# Editing a minibinder against a GNAT family N-acetyltransferase

The target is a GNAT family N-acetyltransferase from Spirochaetales.

Target sequence: MEFKIIENPDVVAVNEIRDRLRAYNKEFWEEKTKVQYSLTACENECLAGGIIFSLFGQWLEIEFFWVDQEFRFRGIGSELLRKTEAFAKDNGCKTSVVNTMSFQAKPFYEKHGYTVKYTQNNYPKTSSRYYLEKSLE

Starting binder: NLLDEYLWRYYLELGIYYLSQYNYVLHFADDDDTEDDLEYYKEKSKKNLEKAKKYGEVPKAYFKFQ

Here is the predicted structure of the unmutated complex.
């Protein structure tokens, strides 16, 4: 039996392992499709902020979230989050999840009712990564 | 030593905590928040990160207040 570690494997090699796993798991997935969405806030053709998220079964997964500092103090972040949560709820989602770094805006999510469920300390080295959840019910 | 590592961790985590409050205000603050909160969190973060540097390494990026 030969075992090899390859740094930065090519995409074909990565896809072969992934696709074999996906083929084996295909019959077990009760939800077949994760759908990605974007919601943006624009003013006078200027992008003030945006949120990228996915719906997968009963889960809202927040992936990327940014508000330009030139648009702070206007509630744009809160409105983007609330509209996203409402959209997800209307589409059958029961739980929202997000991860964020210790130096990012964890307090924003906590203000909106998210709670930490898991922490990766020393990630990658001196920071932490938090996984937060909120019930949409 | 153990005391130095403890003090490094203590001040590092306080510094990062205030950095997260600063970044909250910088990007996500509601109309109820103020510019004075931004300067307060910046100074608190900087003070604690500088104390942490006395006991261990602190990534240079943590001192950027954009």
């Amino acid at each position: 039996m030969e075992f090899k570690i390859i740094e930065n494997p090519d995409v074909v090699a990565v896809n072969e392992i992934r696709d074999r796993l996906r083929a084996y798991n295909k019959e077990f997935w009760e939800e077949k499709t994760k759908v990605q969405y974007s919601l943006t806030a624009c003013e006078n053709e200027c992008l003030a902020g945006g949120i990228i998220f996915s719906l997968f079964g009963q889960w809202l997964e927040i992936e990327f979230f940014w508000v330009d500092q030139e648009f702070r103090f206007r509630g744009i972040g809160s409105e983007l989050l609330r509209k996203t949560e409402a959209f997800a709820k209307d589409n059958g989602c029961k739980t929202s999840v997000v991860n964020t770094m210790s130096f990012q805006a964890k307090p924003f999510y906590e203000k909106h009712g998210y709670t930490v469920k898991y922490t990766q300390n020393n990630y990658p080295k001196t920071s932490s990564r938090y996984y937060l959840e909120k019930s949409l019910e | 030593n153990l005391l130095d590592e403890y003090l490094w961790r203590y001040y590092l985590e306080l510094g990062i905590y205030y950095l997260s409050q600063y970044n909250y205000v910088l990007h996500f603050a509601d109309d109820d928040d103020t510019e004075d909160d931004l300067e307060y969190y910046k100074e608190k973060s900087k003070k604690n990160l500088e104390k942490a540097k006395k006991y261990g390494e602190v990534p240079k990026a943590y001192f950027k207040f954009q």

All structures and effects on binding described here are computed predictions, not measurements.

## 1. What does Phe28→His do in the binder's first helix?

Result: Predicted affinity decreases sharply. Phe28 nestles among the target's Phe65, Val67, Ala105 and Phe108, whereas the histidine variant has no reliably modelled binding position. A smaller, more polar ring probably suits this hydrophobic pocket poorly.

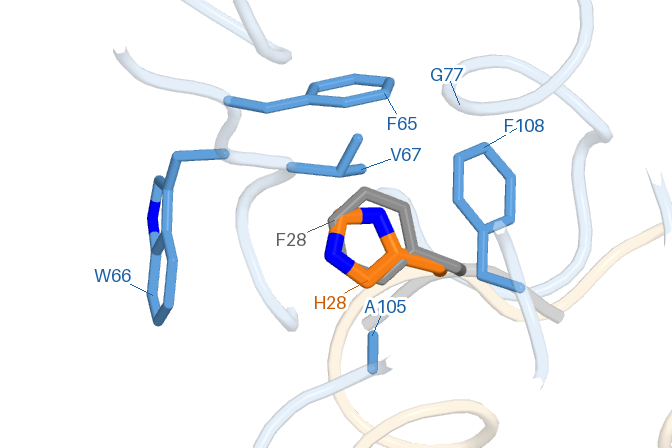
Phe28→His beside target Phe65, Trp66, Val67, Ala105 and Phe108, with the old side chain gray, the new one orange and target residues blue. These views use one predicted model apiece and draw its polar contacts as dashes; only those that persist from model to model count as bonds in the text.

## 2. How does Asp31→Trp fare in the binder's loop?

Result: The edit is predicted to be tolerated, with no clear gain, so the starting design remains the baseline. Both side chains only graze the target's Phe73, and the added bulk seems to find little to grip.

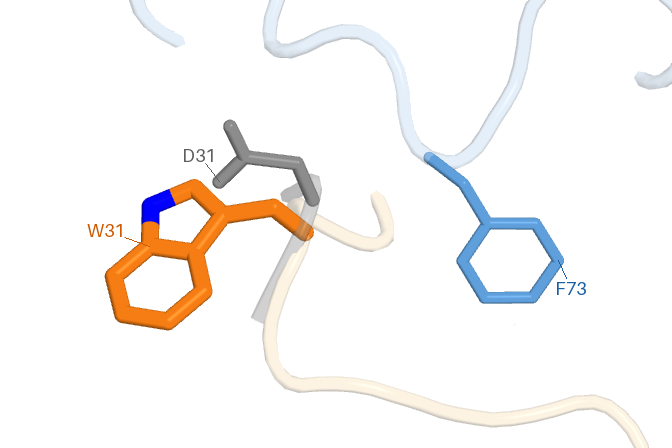
Asp31→Trp near target Phe73.

## 3. What happens with Ile16→Pro?

Result: This variant badly underperforms in silico. Ile16 rests against the target's Ser102, but with proline the complex cannot be modelled with confidence. Proline lacks the backbone hydrogen that a helix needs for its hydrogen bonds, so it may distort the first helix.

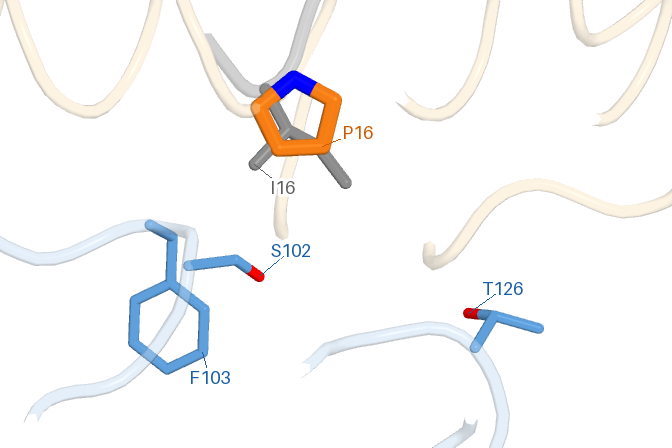
Ile16→Pro with target Ser102, Phe103 and Thr126.

## 4. Does Glu13→Asp make a difference?

Result: The edit is predicted to boost binding and joins the baseline. Neither side chain at this first-helix position keeps a consistent contact with the target.

Elsewhere, binder Arg9 gains a hydrogen bond to the backbone of target Thr126. The target's Phe103 picks up packing from binder Ile16 and Ser20 while losing it from binder Tyr62. The benefit may be indirect, perhaps through a small shift in how the helix sits.

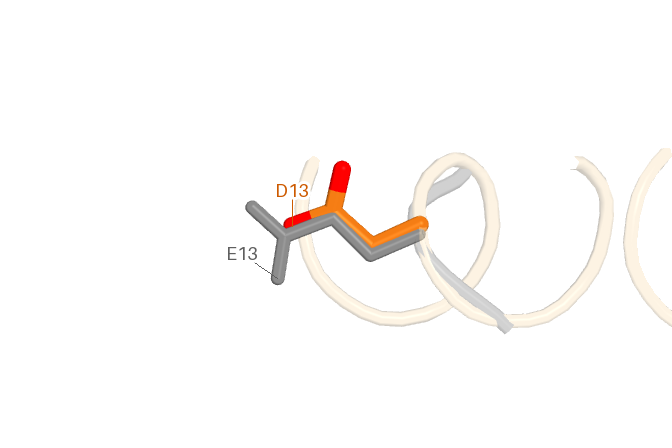
Glu13→Asp, with no target residue near enough to draw.

## 5. What is the effect of Tyr62→Gln?

Result: The variant is far inferior to the baseline by the score. From a loop near the binder's end, Tyr62 hydrogen-bonds to the target's Thr126 and Ser127. Glutamine makes neither bond and merely brushes target Phe103 and Ser127. Although polar, it probably lacks the reach and rigidity of tyrosine.

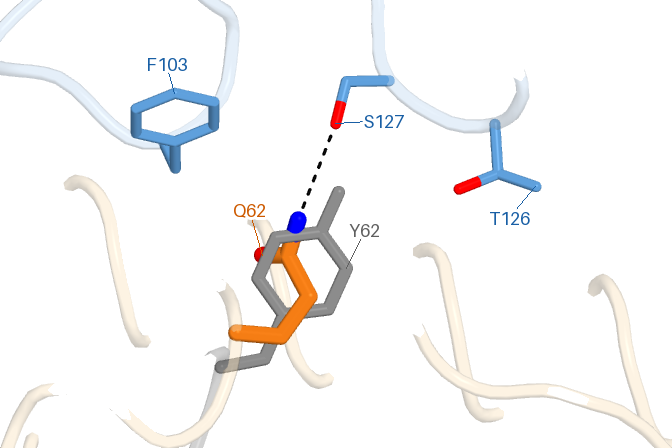
Tyr62→Gln with target Phe103, Thr126 and Ser127.

## 6. How does His27→Gln/Phe28→Leu compare?

Result: The pair is predicted to diminish binding. His27 lies against the target's Trp66 and hydrogen-bonds to its Val67 backbone, and glutamine loses both interactions. Leu28 still meets target Phe65, Val67 and Phe108, but gives up target Ala105, which binder Tyr24 now touches. Leucine seems to preserve much of the hydrophobic fit, though either edit could explain the decline.

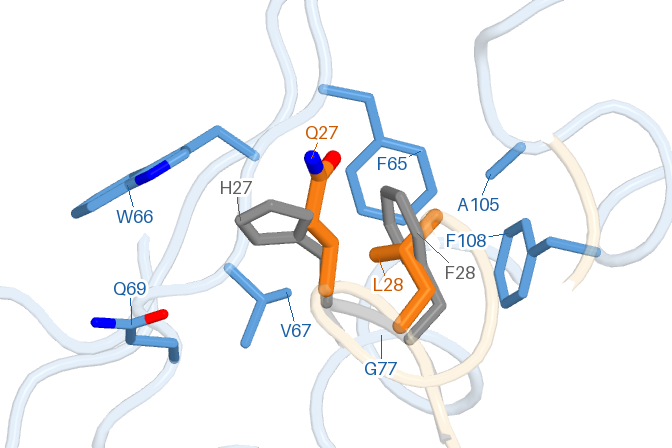
His27→Gln/Phe28→Leu among target Phe65, Trp66, Val67, Ala105 and Phe108.

## 7. What comes of Leu26→Phe/Phe28→His?

Result: Predicted affinity decreases steeply. In the baseline, Leu26 touches the target's Gln69 and Phe28 occupies the hydrophobic pocket, but this variant yields no dependable complex. Phe28→His had the same effect alone, making it the likely cause, and Phe26 does not rescue it.

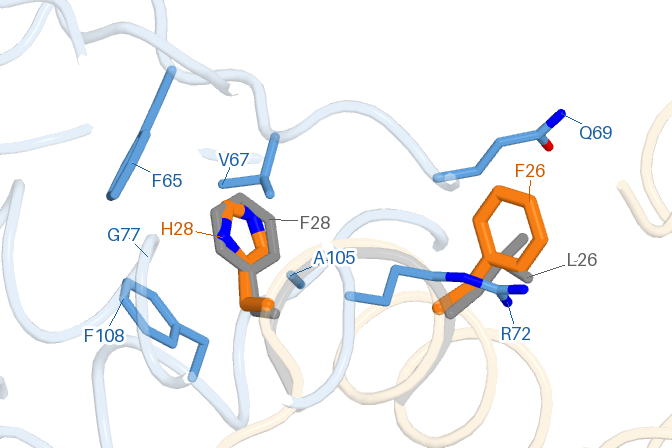
Leu26→Phe/Phe28→His with target Phe65, Val67, Gln69, Arg72 and Phe108.

## 8. What does Asn23→Thr change?

Result: The variant outperforms the baseline in silico and replaces it. Threonine keeps the hydrogen bond that asparagine makes from the first helix to the target's Phe103 backbone, and adds packing against target Gln104. Having both a hydroxyl and a methyl group may let it do both jobs.

Binder His27, Phe28 and Tyr62 also gain contacts with target Gln69, Trp66 and Phe103, respectively. In exchange, binder Ile16 and Ser20 let go of target Phe103, and binder Asp32 loses a salt bridge to target Lys111.

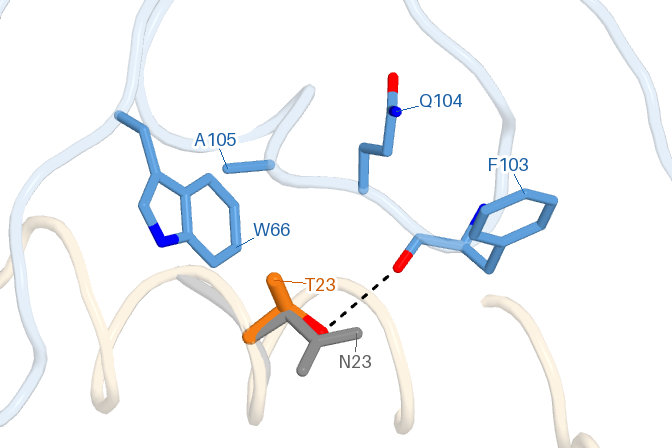
Asn23→Thr with target Trp66, Phe103, Gln104 and Ala105.

## 9. How does Ile16→Tyr fare?

Result: Predicted affinity decreases. Where isoleucine touches only the target's Ser102, tyrosine also reaches its Phe103, Thr126 and Ser127, with a hydrogen bond to Thr126. However, binder Tyr62 loses its own hydrogen bonds to target Thr126 and Ser127. The two tyrosines appear to compete for one site, so the new contacts may cost more than they bring.

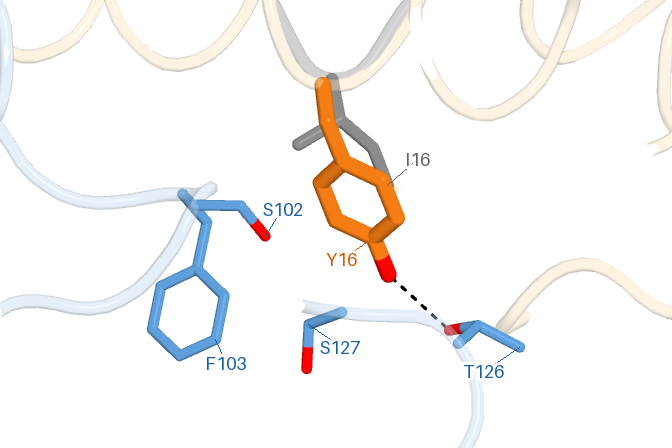
Ile16→Tyr with target Ser102, Phe103, Thr126 and Ser127.

## 10. What happens with Leu12→Lys?

Result: The edit is predicted to be very damaging. Lysine keeps leucine's contact with the target's Thr126 and hydrogen-bonds to that residue's backbone, while binder Arg9 loses its bond there. Farther away, target Lys111 gains packing from binder Tyr24 and salt bridges with binder Asp32 and Asp33.

These contacts do not explain so large a drop. One possibility is that a positive charge is costly one helical turn from the binder's Arg9.

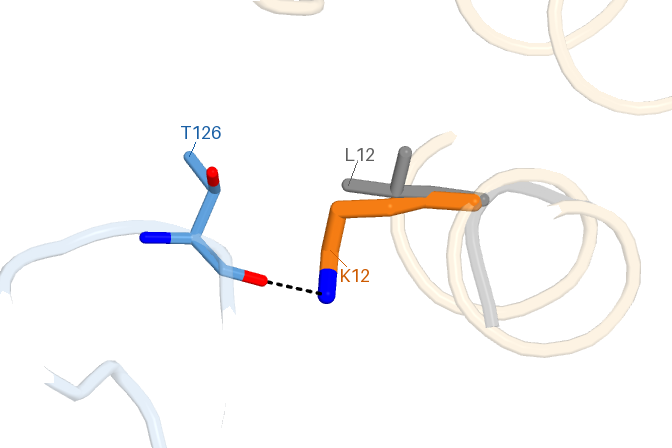
Leu12→Lys beside target Thr126.

## 11. What is the effect of Gln21→Trp/Ala29→Gly?

Result: Predicted affinity increases, and both edits enter the baseline. In the first helix, Trp21 leans on the target's Pro107, as glutamine does. In the following loop, Gly29 keeps the backbone-to-backbone hydrogen bond with target Phe73 but loses alanine's packing there.

Tryptophan may offer proline a broader surface, and glycine may ease the turn out of the helix. Neither edit is tested alone, so the credit cannot be assigned.

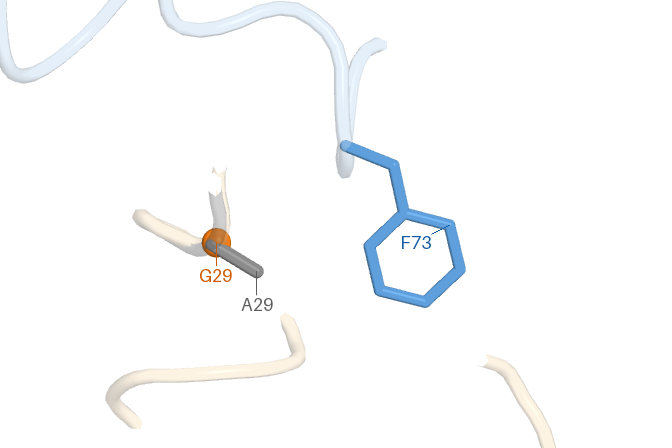
Ala29→Gly beside target Phe73.

## 12. Does Ser20→Leu make a difference?

Result: The variant underperforms in silico by a wide margin. Ser20 sits against the target's Pro107, and with leucine no convincing bound arrangement emerges. The first helix probably passes too close to the target here to admit a large side chain.

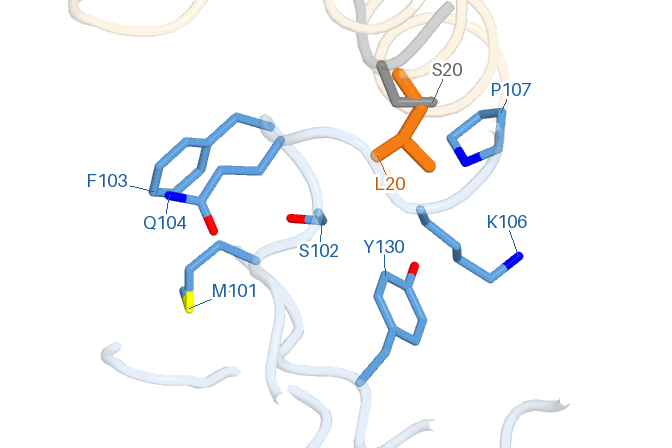
Ser20→Leu with target residues including Ser102, Phe103, Gln104, Lys106 and Pro107.

## 13. How does Leu26→Trp/Asp30→Glu compare?

Result: The pair is inferior by the score. Trp26 retains leucine's contacts with the target's Gln69 and Arg72. Asp30 only skims target Phe73, Arg74 and Gly75, whereas the longer Glu30 hydrogen-bonds to target Ser78.

Meanwhile, binder Thr23 loses its packing with target Trp66, and binder His27 loses its hydrogen bond to that residue and its contact with target Gln69. These losses may outweigh the new bond, whichever edit causes them.

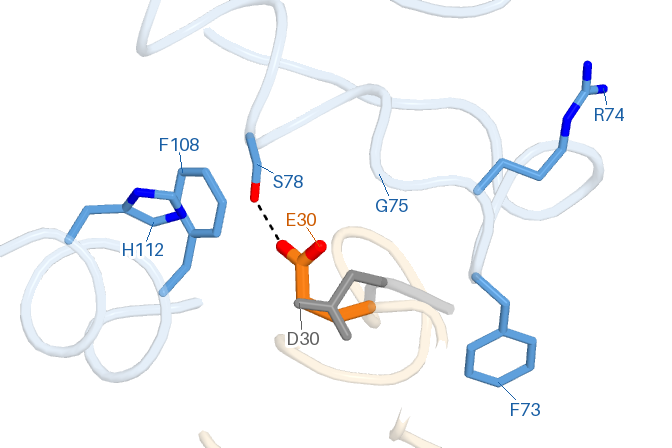
Asp30→Glu with target residues including Phe73, Arg74, Gly75 and Ser78.

## 14. What does Ser20→Thr do?

Result: The edit is predicted to diminish binding greatly. Serine fits against the target's Pro107, but threonine, like leucine, leaves the binder's placement uncertain. Even one extra methyl group seems too much for this space.

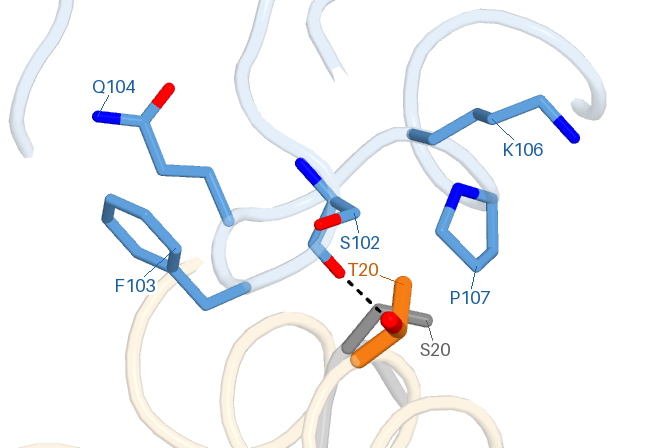
Ser20→Thr with target Ser102, Phe103, Gln104, Lys106 and Pro107.

## 15. What comes of Leu26→Ser?

Result: Predicted affinity is essentially unchanged, and the baseline keeps leucine. Leu26 lies along the target's Gln69 and Arg72, which serine hardly reaches. That packing apparently contributes little.

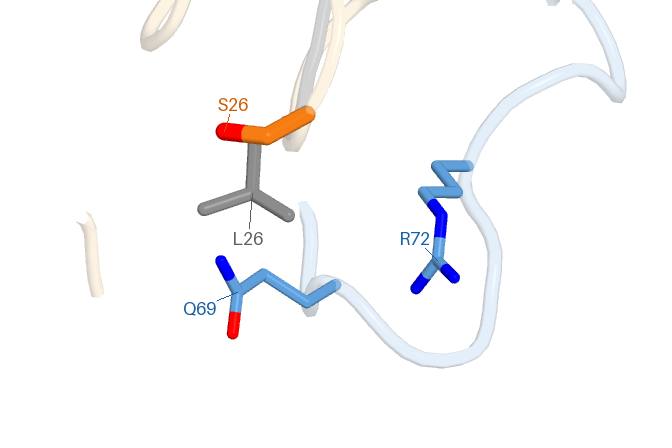
Leu26→Ser near target Gln69 and Arg72.

## 16. How does Ser20→Ala/Leu26→Glu fare?

Result: The combination is predicted to be severely damaging. Ala20 still touches the target's Pro107. Glu26 keeps the contacts with target Gln69 and Arg72 and adds a salt bridge to the latter, but binder His27 loses its hydrogen bond to target Trp66.

Alanine is too small for crowding to be a likely cause. Serine's hydroxyl may matter, or glutamate may disturb the neighbouring His27, and the contacts do not settle which.

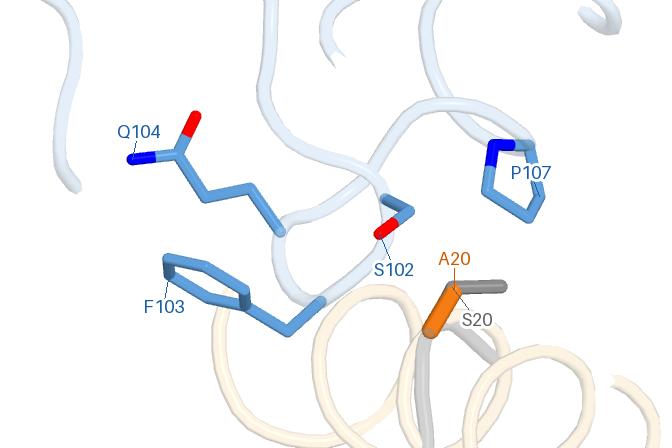
Ser20→Ala with target Ser102, Phe103, Gln104 and Pro107.

## The final design and what the target wants

The best design is variant 11, which carries Glu13→Asp/Gln21→Trp/Asn23→Thr/Ala29→Gly. It far outperforms the starting binder in silico, and its interface is predicted with confidence.

Final binder: NLLDEYLWRYYLDLGIYYLSWYTYVLHFGDDDDTEDDLEYYKEKSKKNLEKAKKYGEVPKAYFKFQ

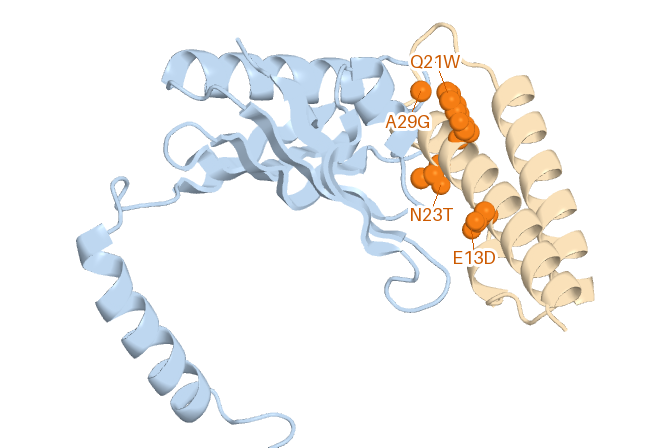
The whole final complex, with the target pale blue, the binder pale orange and side chains that differ from the start as orange spheres.

The predictions favor a binder whose first helix carries most of the interface. On the binder, that means a hydrophobic ring at position 28 for the pocket around target Phe65, Val67 and Phe108, probably helped by His27 bonding to target Trp66 and Val67. Threonine suits position 23, where it both packs and bonds to the target's backbone. Binder Arg9, Leu12 and Tyr62 hold the target's loop around Thr126, with leucine preferred to lysine at 12 and tyrosine to glutamine at 62.

Against the target's Pro107, the predictions favor keeping the binder's small Ser20. They also favor Trp21 and Gly29 as a pair, and Asp13 away from the contact surface, while position 26 accepts leucine or serine.

In the binder, they argue against larger side chains at 20, histidine at 28, and proline or tyrosine in place of Ile16. Added contacts deserve caution when they displace the hydrogen bonds already made by Arg9, His27 or Tyr62.